Designing a nanobody against the L7Ae-like protein of Clostridiaceae

The target is the ribosome-associated L7Ae-like protein from Clostridiaceae: MPEGDNQRVVGIKQTLKALKKYECKVVYIAKEADKHLVQPIIDLAESKAIEIVYMDTMKELGEFCRIDVGAAAALELK

The starting nanobody, numbered sequentially along its chain, is: QVQLQESGGGLVQPGGSLRLSCAASGTIRSFRYAGWYRQAPGKERELVASIDSVGRTFYAESVEGRFTISRDNVKNTLYLQMNSLKPEDTAMYYCRDYVGDSWGQGTQVTVSS

In silico complex, binder last:
């Protein structure tokens, strides 16, 4: 379990910033989010061969990531 | 493209047990981020259990302590062990691989007295 508790970044803008600056483990995307807003995250994650995890809703994403709020995108750092 | 196939469903009496399996084919996958969902007639599909890349699990409150999600990376298979089954567990059960957003077609579990 210790290696699974990497720092998390929440939100579209913060996820995109982190993808540009840091080495990232995984990106989470809510399918209900506006595609135009999340597509840059998807594109950059794919170009870096970072796994993308899709959830149906922002609530499900929050629950899966163990954060108290829903989110359109989130990321775990390495 | 990954194809997922569930198996292991069936008819069981209350208090019984079943083990569901989900095999992945096509591109090799290890179910690094995966889950089981269920849908009862007239209800929305709900998350039952999920597992992440390091084996951390989540369970819906209604199944916690009775169901166990696990995986076998060598066989590329996801499992759901269901113990102490109740009529309320009757549903179509679906596996999901969150990477690539793939779903199986489902396997029916029926718990009846």
């Amino acid at each position: 379990m210790p290696e699974g508790d990497n720092q998390r970044v929440v939100g579209i803008k913060q996820t995109l910033k982190a993808l540009k600056k840091y080495e990232c483990k995984v990106v989470y995307i809510a399918k209900e989010a506006d595609k135009h807003l999340v597509q840059p995250i998807i594109d950059l994650a794919e170009s870096k061969a970072i796994e993308i995890v899709y959830m149906d809703t922002m609530k499900e994403l929050g629950e899966f990531c163990r954060i108290d709020v829903g989110a359109a995108a989130a990321l775990e750092l390495k | 493209q990954v194809q997922l196939q569930e198996s292991g469903g069936g008819l069981v009496q209350p208090g019984g047990s079943l083990r569901l399996s989900c095999a992945a084919s096509g591109t090799i996958r290890s179910f690094r981020y995966a889950g089981w969902y269920r849908q009862a007639p007239g209800k929305e599909r709900e998350l039952v259990a999920s597992i992440d890349s390091v084996g951390r699990t989540f369970y819906a409150e209604s199944v916690e302590g009775r169901f166990t999600i696990s995986r076998d990376n060598v066989k590329n298979t996801l499992y759901l062990q269901m113990n102490s089954l109740k009529p309320e567990d009757t549903a179509m059960y679906y596996c999901r691989d969150y990477v690539g957003d793939s779903w199986g077609q489902g396997t029916q579990v029926t718990v009846s007295s």

Every structure and binding effect described here comes from computation, with nothing measured in the laboratory.

What does R96E do to the binder's CDR3, where R96 forms salt bridges with target D56 and E60 and a hydrogen bond to the backbone of target Y54? The variant ranks far lower than the start and has no dependable binding pose. Glutamate probably turns attraction to this acidic patch into repulsion.

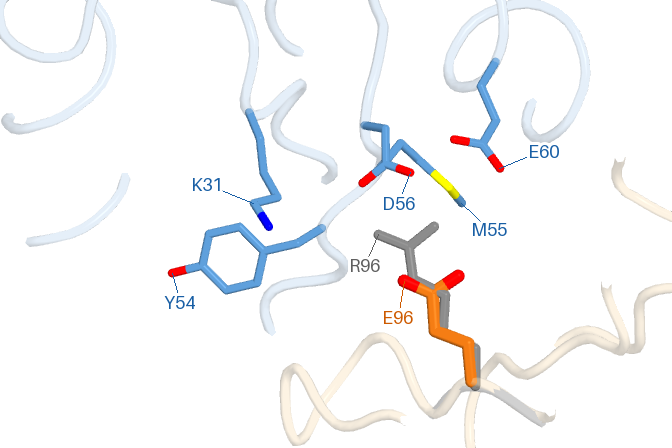
R96E is overlaid on the earlier pose near target K31, Y54, D56 and E60, with the old side chain gray, the new one orange and target residues blue. Here and below, any dashes link polar atoms that lie close in one sampled model; the text counts only contacts that most of the models share.

How about R96K at that same patch, together with V54L in CDR2, where valine grazes target G4 and K25? This is a poorer predicted binder. Binder L54 brushes only K25, while K96 keeps the D56 salt bridge but loses E60 and the backbone hydrogen bond. Framework R45 also pairs with target D56. Lysine may lack the reach and spread of arginine's hydrogen-bond donors, though V54L could contribute.

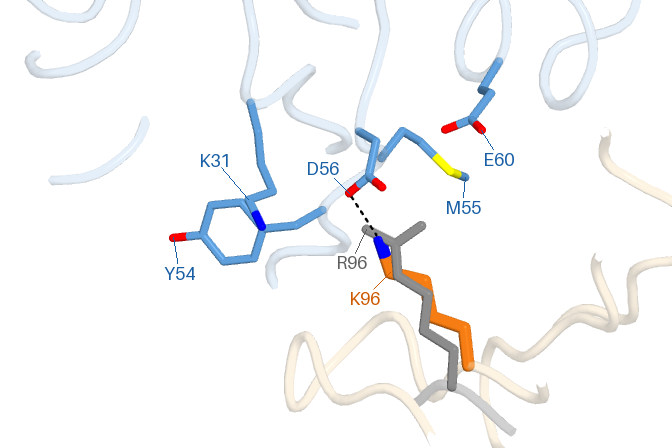
R96K is shown with target K31, Y54, D56 and E60.

Binder Y33, in CDR1, rests against target V26, V53 and F64. What follows when Y33F removes its hydroxyl? The mutation is predicted to be severely damaging, leaving the nanobody's placement uncertain. Phenylalanine retains the ring, so these hydrophobic contacts do not explain the loss.

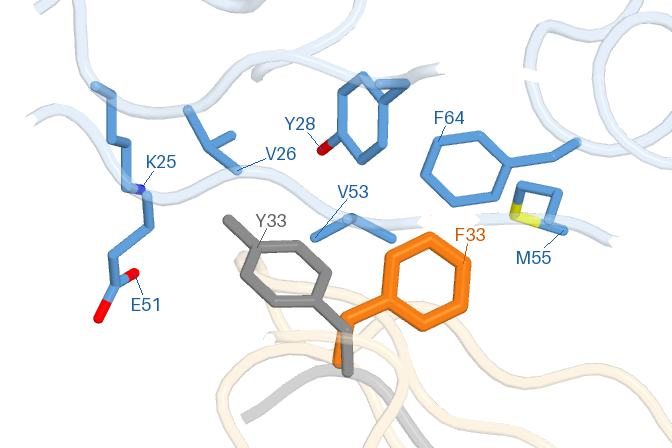
Y33F is shown among target V26, Y28, V53 and F64.

Binder D101 lies against target K31 and Y54, forming a salt bridge with K31 while sitting near the like-charged D56. How does D101K fare alongside R96N, which puts a neutral residue at the acidic patch? The pair ranks much lower, and no reliable complex emerges. Both mutations remove salt-bridge partners, and the new lysine may repel target K31.

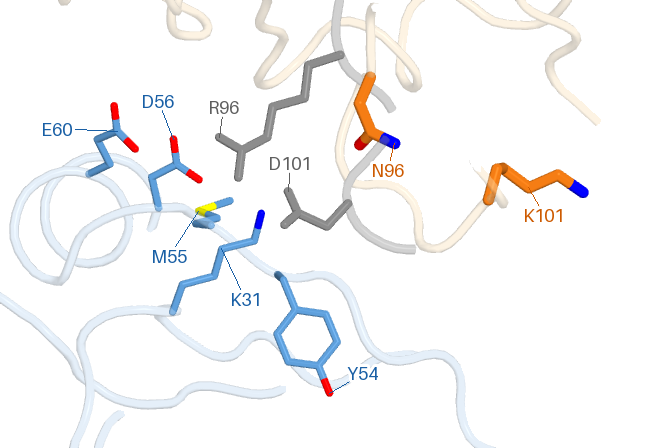
R96N and D101K appear beside target K31, Y54, D56 and E60.

Binder D52 leans on target F64, and binder V99 skims target E51, I52 and V53. What comes of D52K with V99P? They are expected to hurt greatly, with no clear binding mode. Proline might distort CDR3, or the charge reversal might unsettle CDR2.

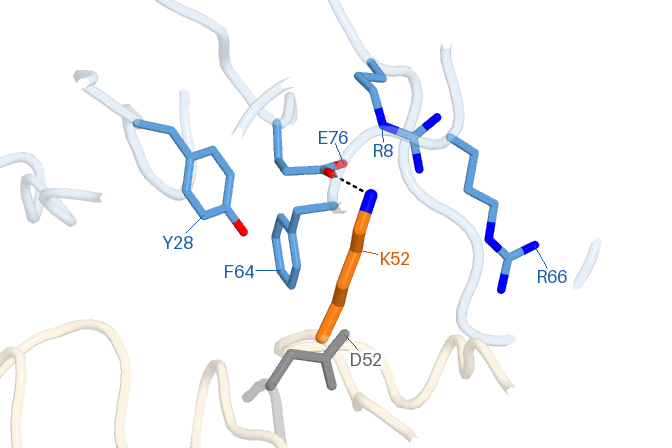
D52K is shown with target R8, F64 and R66.

What if S53Y replaces the binder serine that hydrogen-bonds to target K25, while D101G removes the side chain paired with target K31? The result is a far poorer predicted binder that cannot be placed with confidence. Crowding by tyrosine and loss of the salt bridge are both plausible causes.

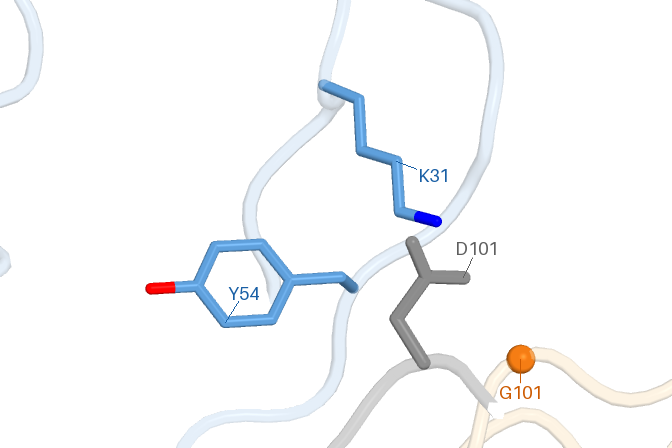
D101G is shown beside target K31 and Y54.

Binder Y98 nestles against target V53, M55 and F64, and its backbone hydrogen-bonds to that of target Y54. Where does Y98K rank when joined by I51M, at a residue that only brushes target F64? It falls far below the start, without a trustworthy pose. A charged lysine probably suits this hydrophobic surface poorly, although its effect is not isolated.

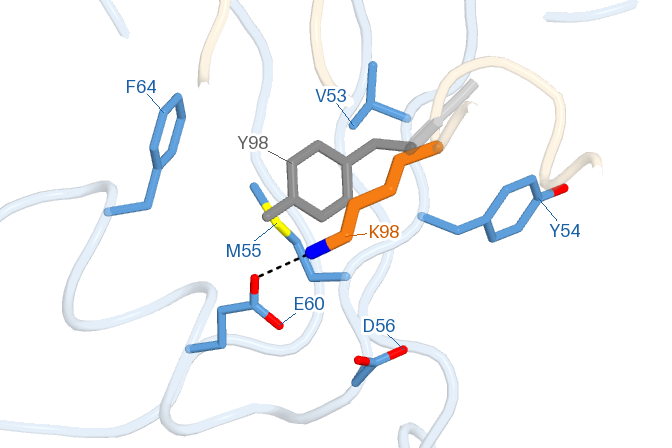
Y98K appears among target V53, Y54, M55 and F64.

Binder Y33 and D52 both touch target F64. What happens when Y33T removes a ring from one position and D52F adds a ring at the other? The exchange is predicted to be very damaging, and the binding geometry is unresolved. The added ring apparently cannot stand in for the missing one, and may itself crowd the site.

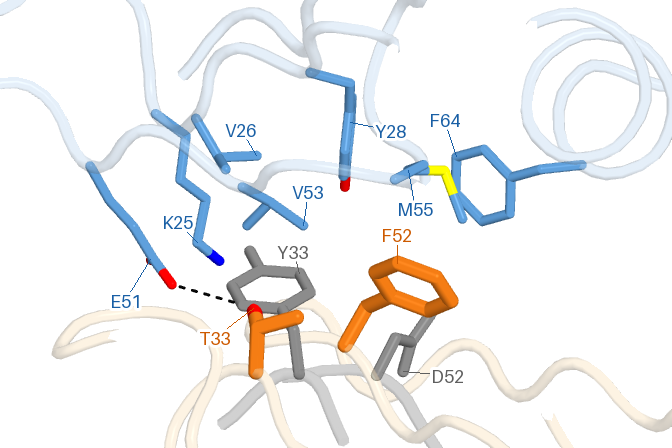
Y33T and D52F are shown with target V26, V53 and F64.

What about G55D and G100S, given that binder G55 has no lasting target contact and G100 just reaches target I52 and Y54? The pair is predicted to be tolerated, ranking about level with the start, which remains the current lead. Neither new residue keeps hold of the target, which probably explains the indifference.

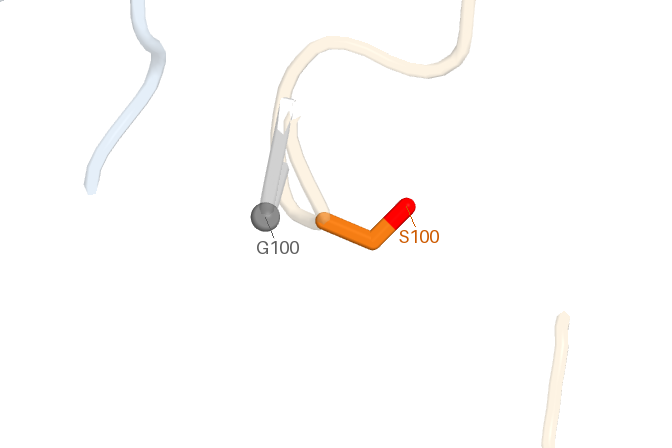
G100S is shown with no target residue close enough to draw.

How does the binder respond to Y33K at the hydrophobic surface of target V26, V53 and F64, combined with R96N opposite target D56 and E60? It ranks far lower and finds no convincing orientation. The likely cost is losing aromatic packing and charge pairing together.

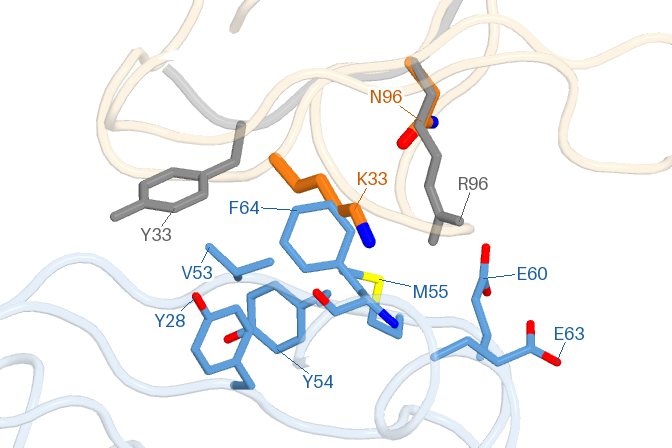
Y33K and R96N are overlaid on the earlier pose near target V53, Y54, E60 and F64.

Binder V54 makes only glancing contact with target G4 and K25, as V99 does with target E51, I52 and V53. What do V54S and V99Y bring? They are expected to hurt badly, and the modelled complex is unreliable. Such light contacts offer little explanation, though tyrosine may be too bulky beside the target strand.

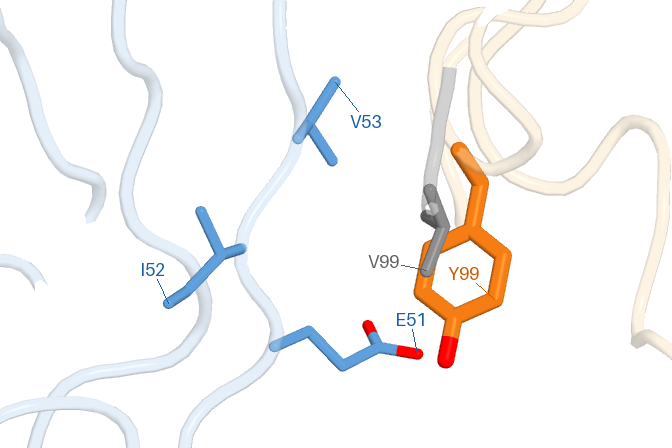
V99Y is shown beside target E51, I52 and V53.

What results when Y98F trims the hydroxyl from the ring facing target V53, M55 and F64, and I28T alters a CDR1 residue with no stable target contact? This variant ranks higher and becomes the current lead. Binder F98 preserves the packing and the backbone bond to target Y54, T28 stays out of contact, and binder D101 no longer sits close to target D56. A less polar ring may suit the hydrophobic patch, but neither mutation can be credited alone.

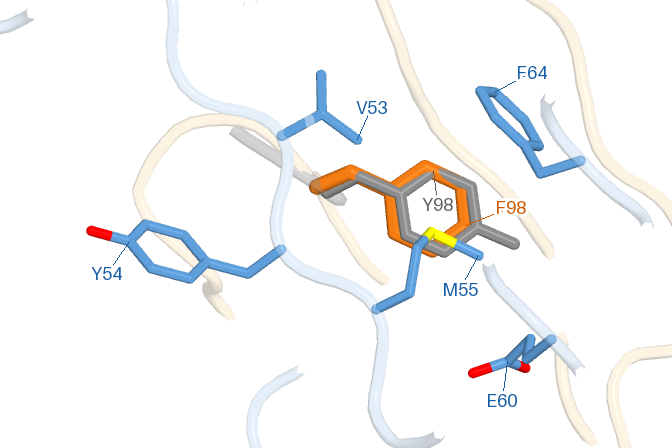
Y98F appears among target V53, Y54, M55 and F64.

Binder F58, in CDR2, has no persistent contact with the target. What does F58R change? It is predicted to be advantageous and joins the current lead. R58 lies against target E63 and hydrogen-bonds to its backbone, while binder R56 is no longer near the like-charged target R8. Arginine's long, polar side chain seems to extend the interface along the target helix.

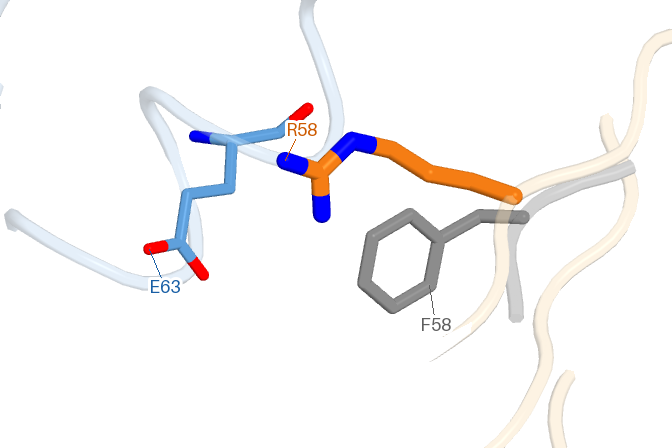
F58R is shown beside target E63.

Binder R56 now hydrogen-bonds to the backbone of target G4 and presses against the like-charged target R66. How does R56Y perform with V54D, at the valine that grazes target G4 and K25? The combination is a better predicted binder, and both mutations are carried forward. Binder D54 forms a salt bridge with K25, despite the nearby target E76, and Y56 packs against R66 without the G4 bond. The new charge pair, relief of repulsion, or both may account for the gain.

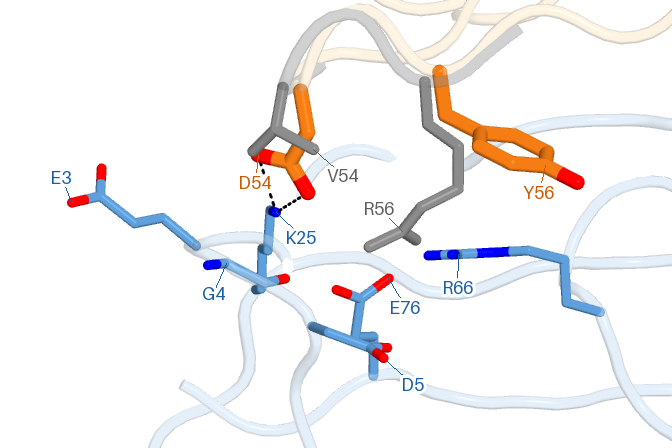
R56Y and V54D appear with target G4, K25, R66 and E76.

What is the effect of R32H, where binder arginine packs and forms a salt bridge with target E51, plus G100R, where glycine lightly meets target I52 and Y54? The variant ranks far below the current lead, with no well-defined pose. Shorter, mostly neutral histidine probably forfeits the salt bridge, while the new arginine may crowd CDR3.

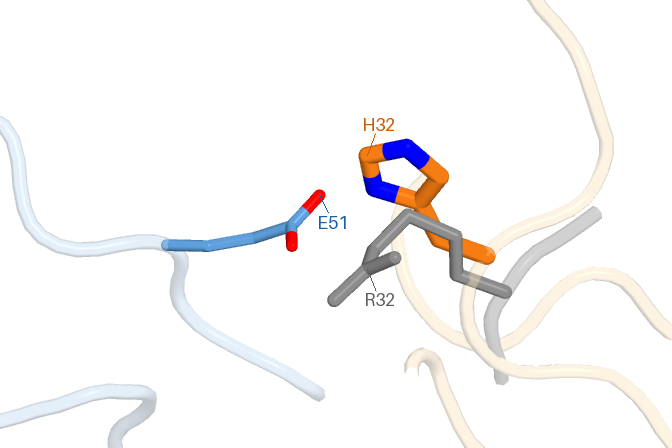
R32H is shown beside target E51.

Binder R96 still engages target D56, E60 and the Y54 backbone, while lying near the positive target K31. What does R96H make of this setting? It is predicted to be strongly damaging. H96 merely brushes Y54, and binder S53 loses its hydrogen bond to target K25. Histidine likely lacks both the length and the charge this site favors.

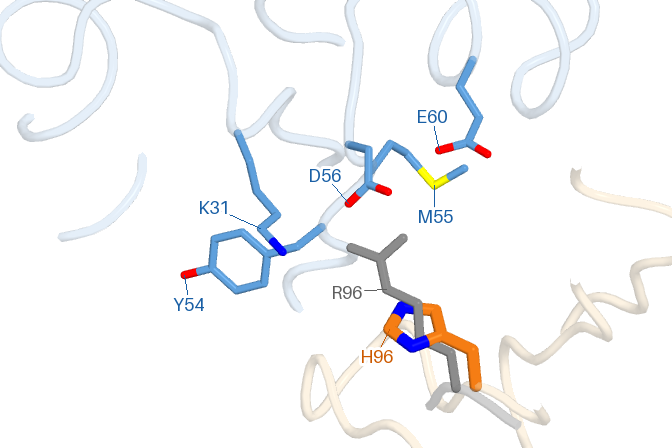
R96H appears with target K31, Y54, D56 and E60.

The rings of binder Y33 and F98 share target V53 and F64, with Y33 also reaching V26 and F98 reaching M55. Where do Y33T and F98Y leave the design? It is a much poorer predicted binder. T33 loses V26, and Y98 loses F64 but keeps its backbone bond. Binder Y37 and L47 stop packing against target E60, as does S50 against F64, although V99 gains contact with target E51. Since earlier designs accommodate Y98, the small threonine is the likelier cause.

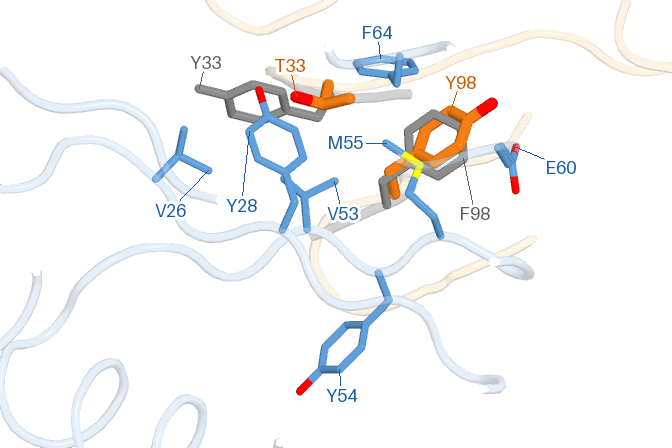
F98Y and Y33T are shown with target V26, V53, M55 and F64.

How do F31L, at a binder residue without steady target contact, and R58K, at the arginine holding target E63, affect the ranking? They are predicted to be tolerated, with little change, so the current lead stands. L31 stays out of contact, K58 packs against E63 without the backbone bond, and binder R96 loses its salt bridge to target E60. A long, positive side chain may suffice at position 58, though the contacts do not explain why these losses cost so little.

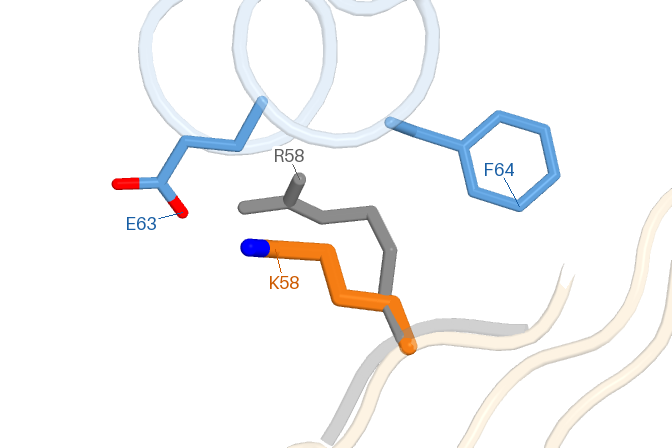
R58K is shown beside target E63 and F64.

What if Y33W enlarges the ring on target V26, V53 and F64, while F98I puts a branched side chain in place of the ring on target V53, M55 and F64? The pair is expected to hurt severely, and no credible pose is found. Both residues remain hydrophobic, suggesting that shape matters too, though either mutation could be responsible.

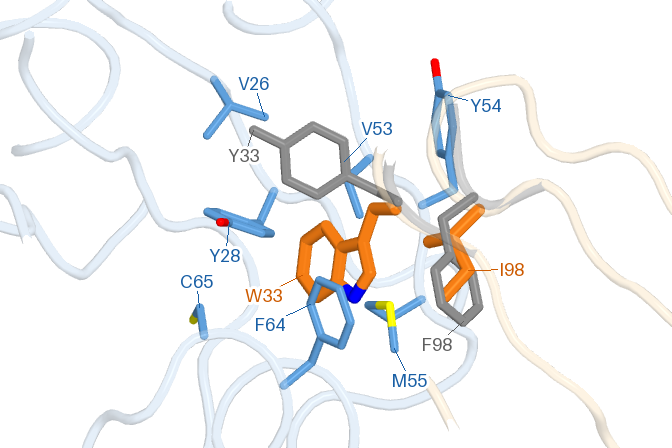
Y33W and F98I are overlaid on the earlier pose near target V26, V53, M55 and F64.

The best design overall carries I28T, V54D, R56Y, F58R and Y98F. It ranks far higher than the start and has a confidently predicted interface: QVQLQESGGGLVQPGGSLRLSCAASGTTRSFRYAGWYRQAPGKERELVASIDSDGYTRYAESVEGRFTISRDNVKNTLYLQMNSLKPEDTAMYYCRDFVGDSWGQGTQVTVSS

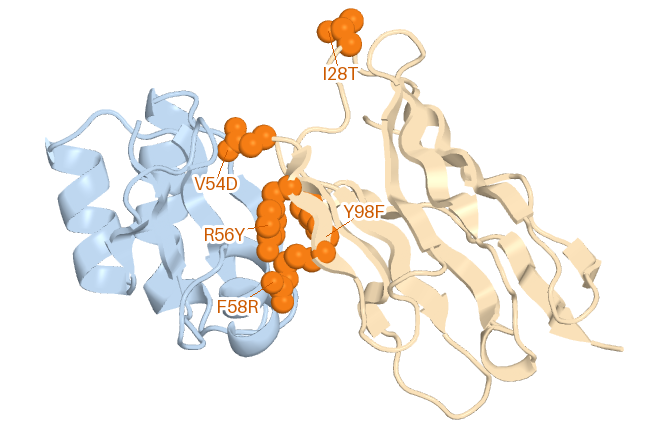
The final complex has the target in pale blue and the binder in pale orange, with side chains that differ from the start as orange spheres.

What, then, does this target want from a binder? The predictions favor aromatic rings over the hydrophobic surface of target V26, V53, M55 and F64: tyrosine specifically at binder position 33, and phenylalanine or tyrosine at 98, whose backbone pairs with target Y54. Beside them, they favor arginine at binder position 96, reaching target D56, E60 and the Y54 backbone.

Around that core, the preferred model matches charges, pairing binder R32 with target E51, binder D101 with target K31, and binder D54 with target K25, which binder S53 also holds. It places a neutral tyrosine at binder position 56 against target R66 and arginine at 58 against target E63, where lysine also appears acceptable. Framework Y37, R45 and L47 add support at the target's acidic patch.

The predictions argue most clearly against replacing binder Y33 or R96, even with similar residues. On the less direct evidence of paired mutations, they also discourage a nonaromatic residue at 98, proline or bulky residues at 99, arginine at 100, and giving up the salt bridges of binder R32 and D101.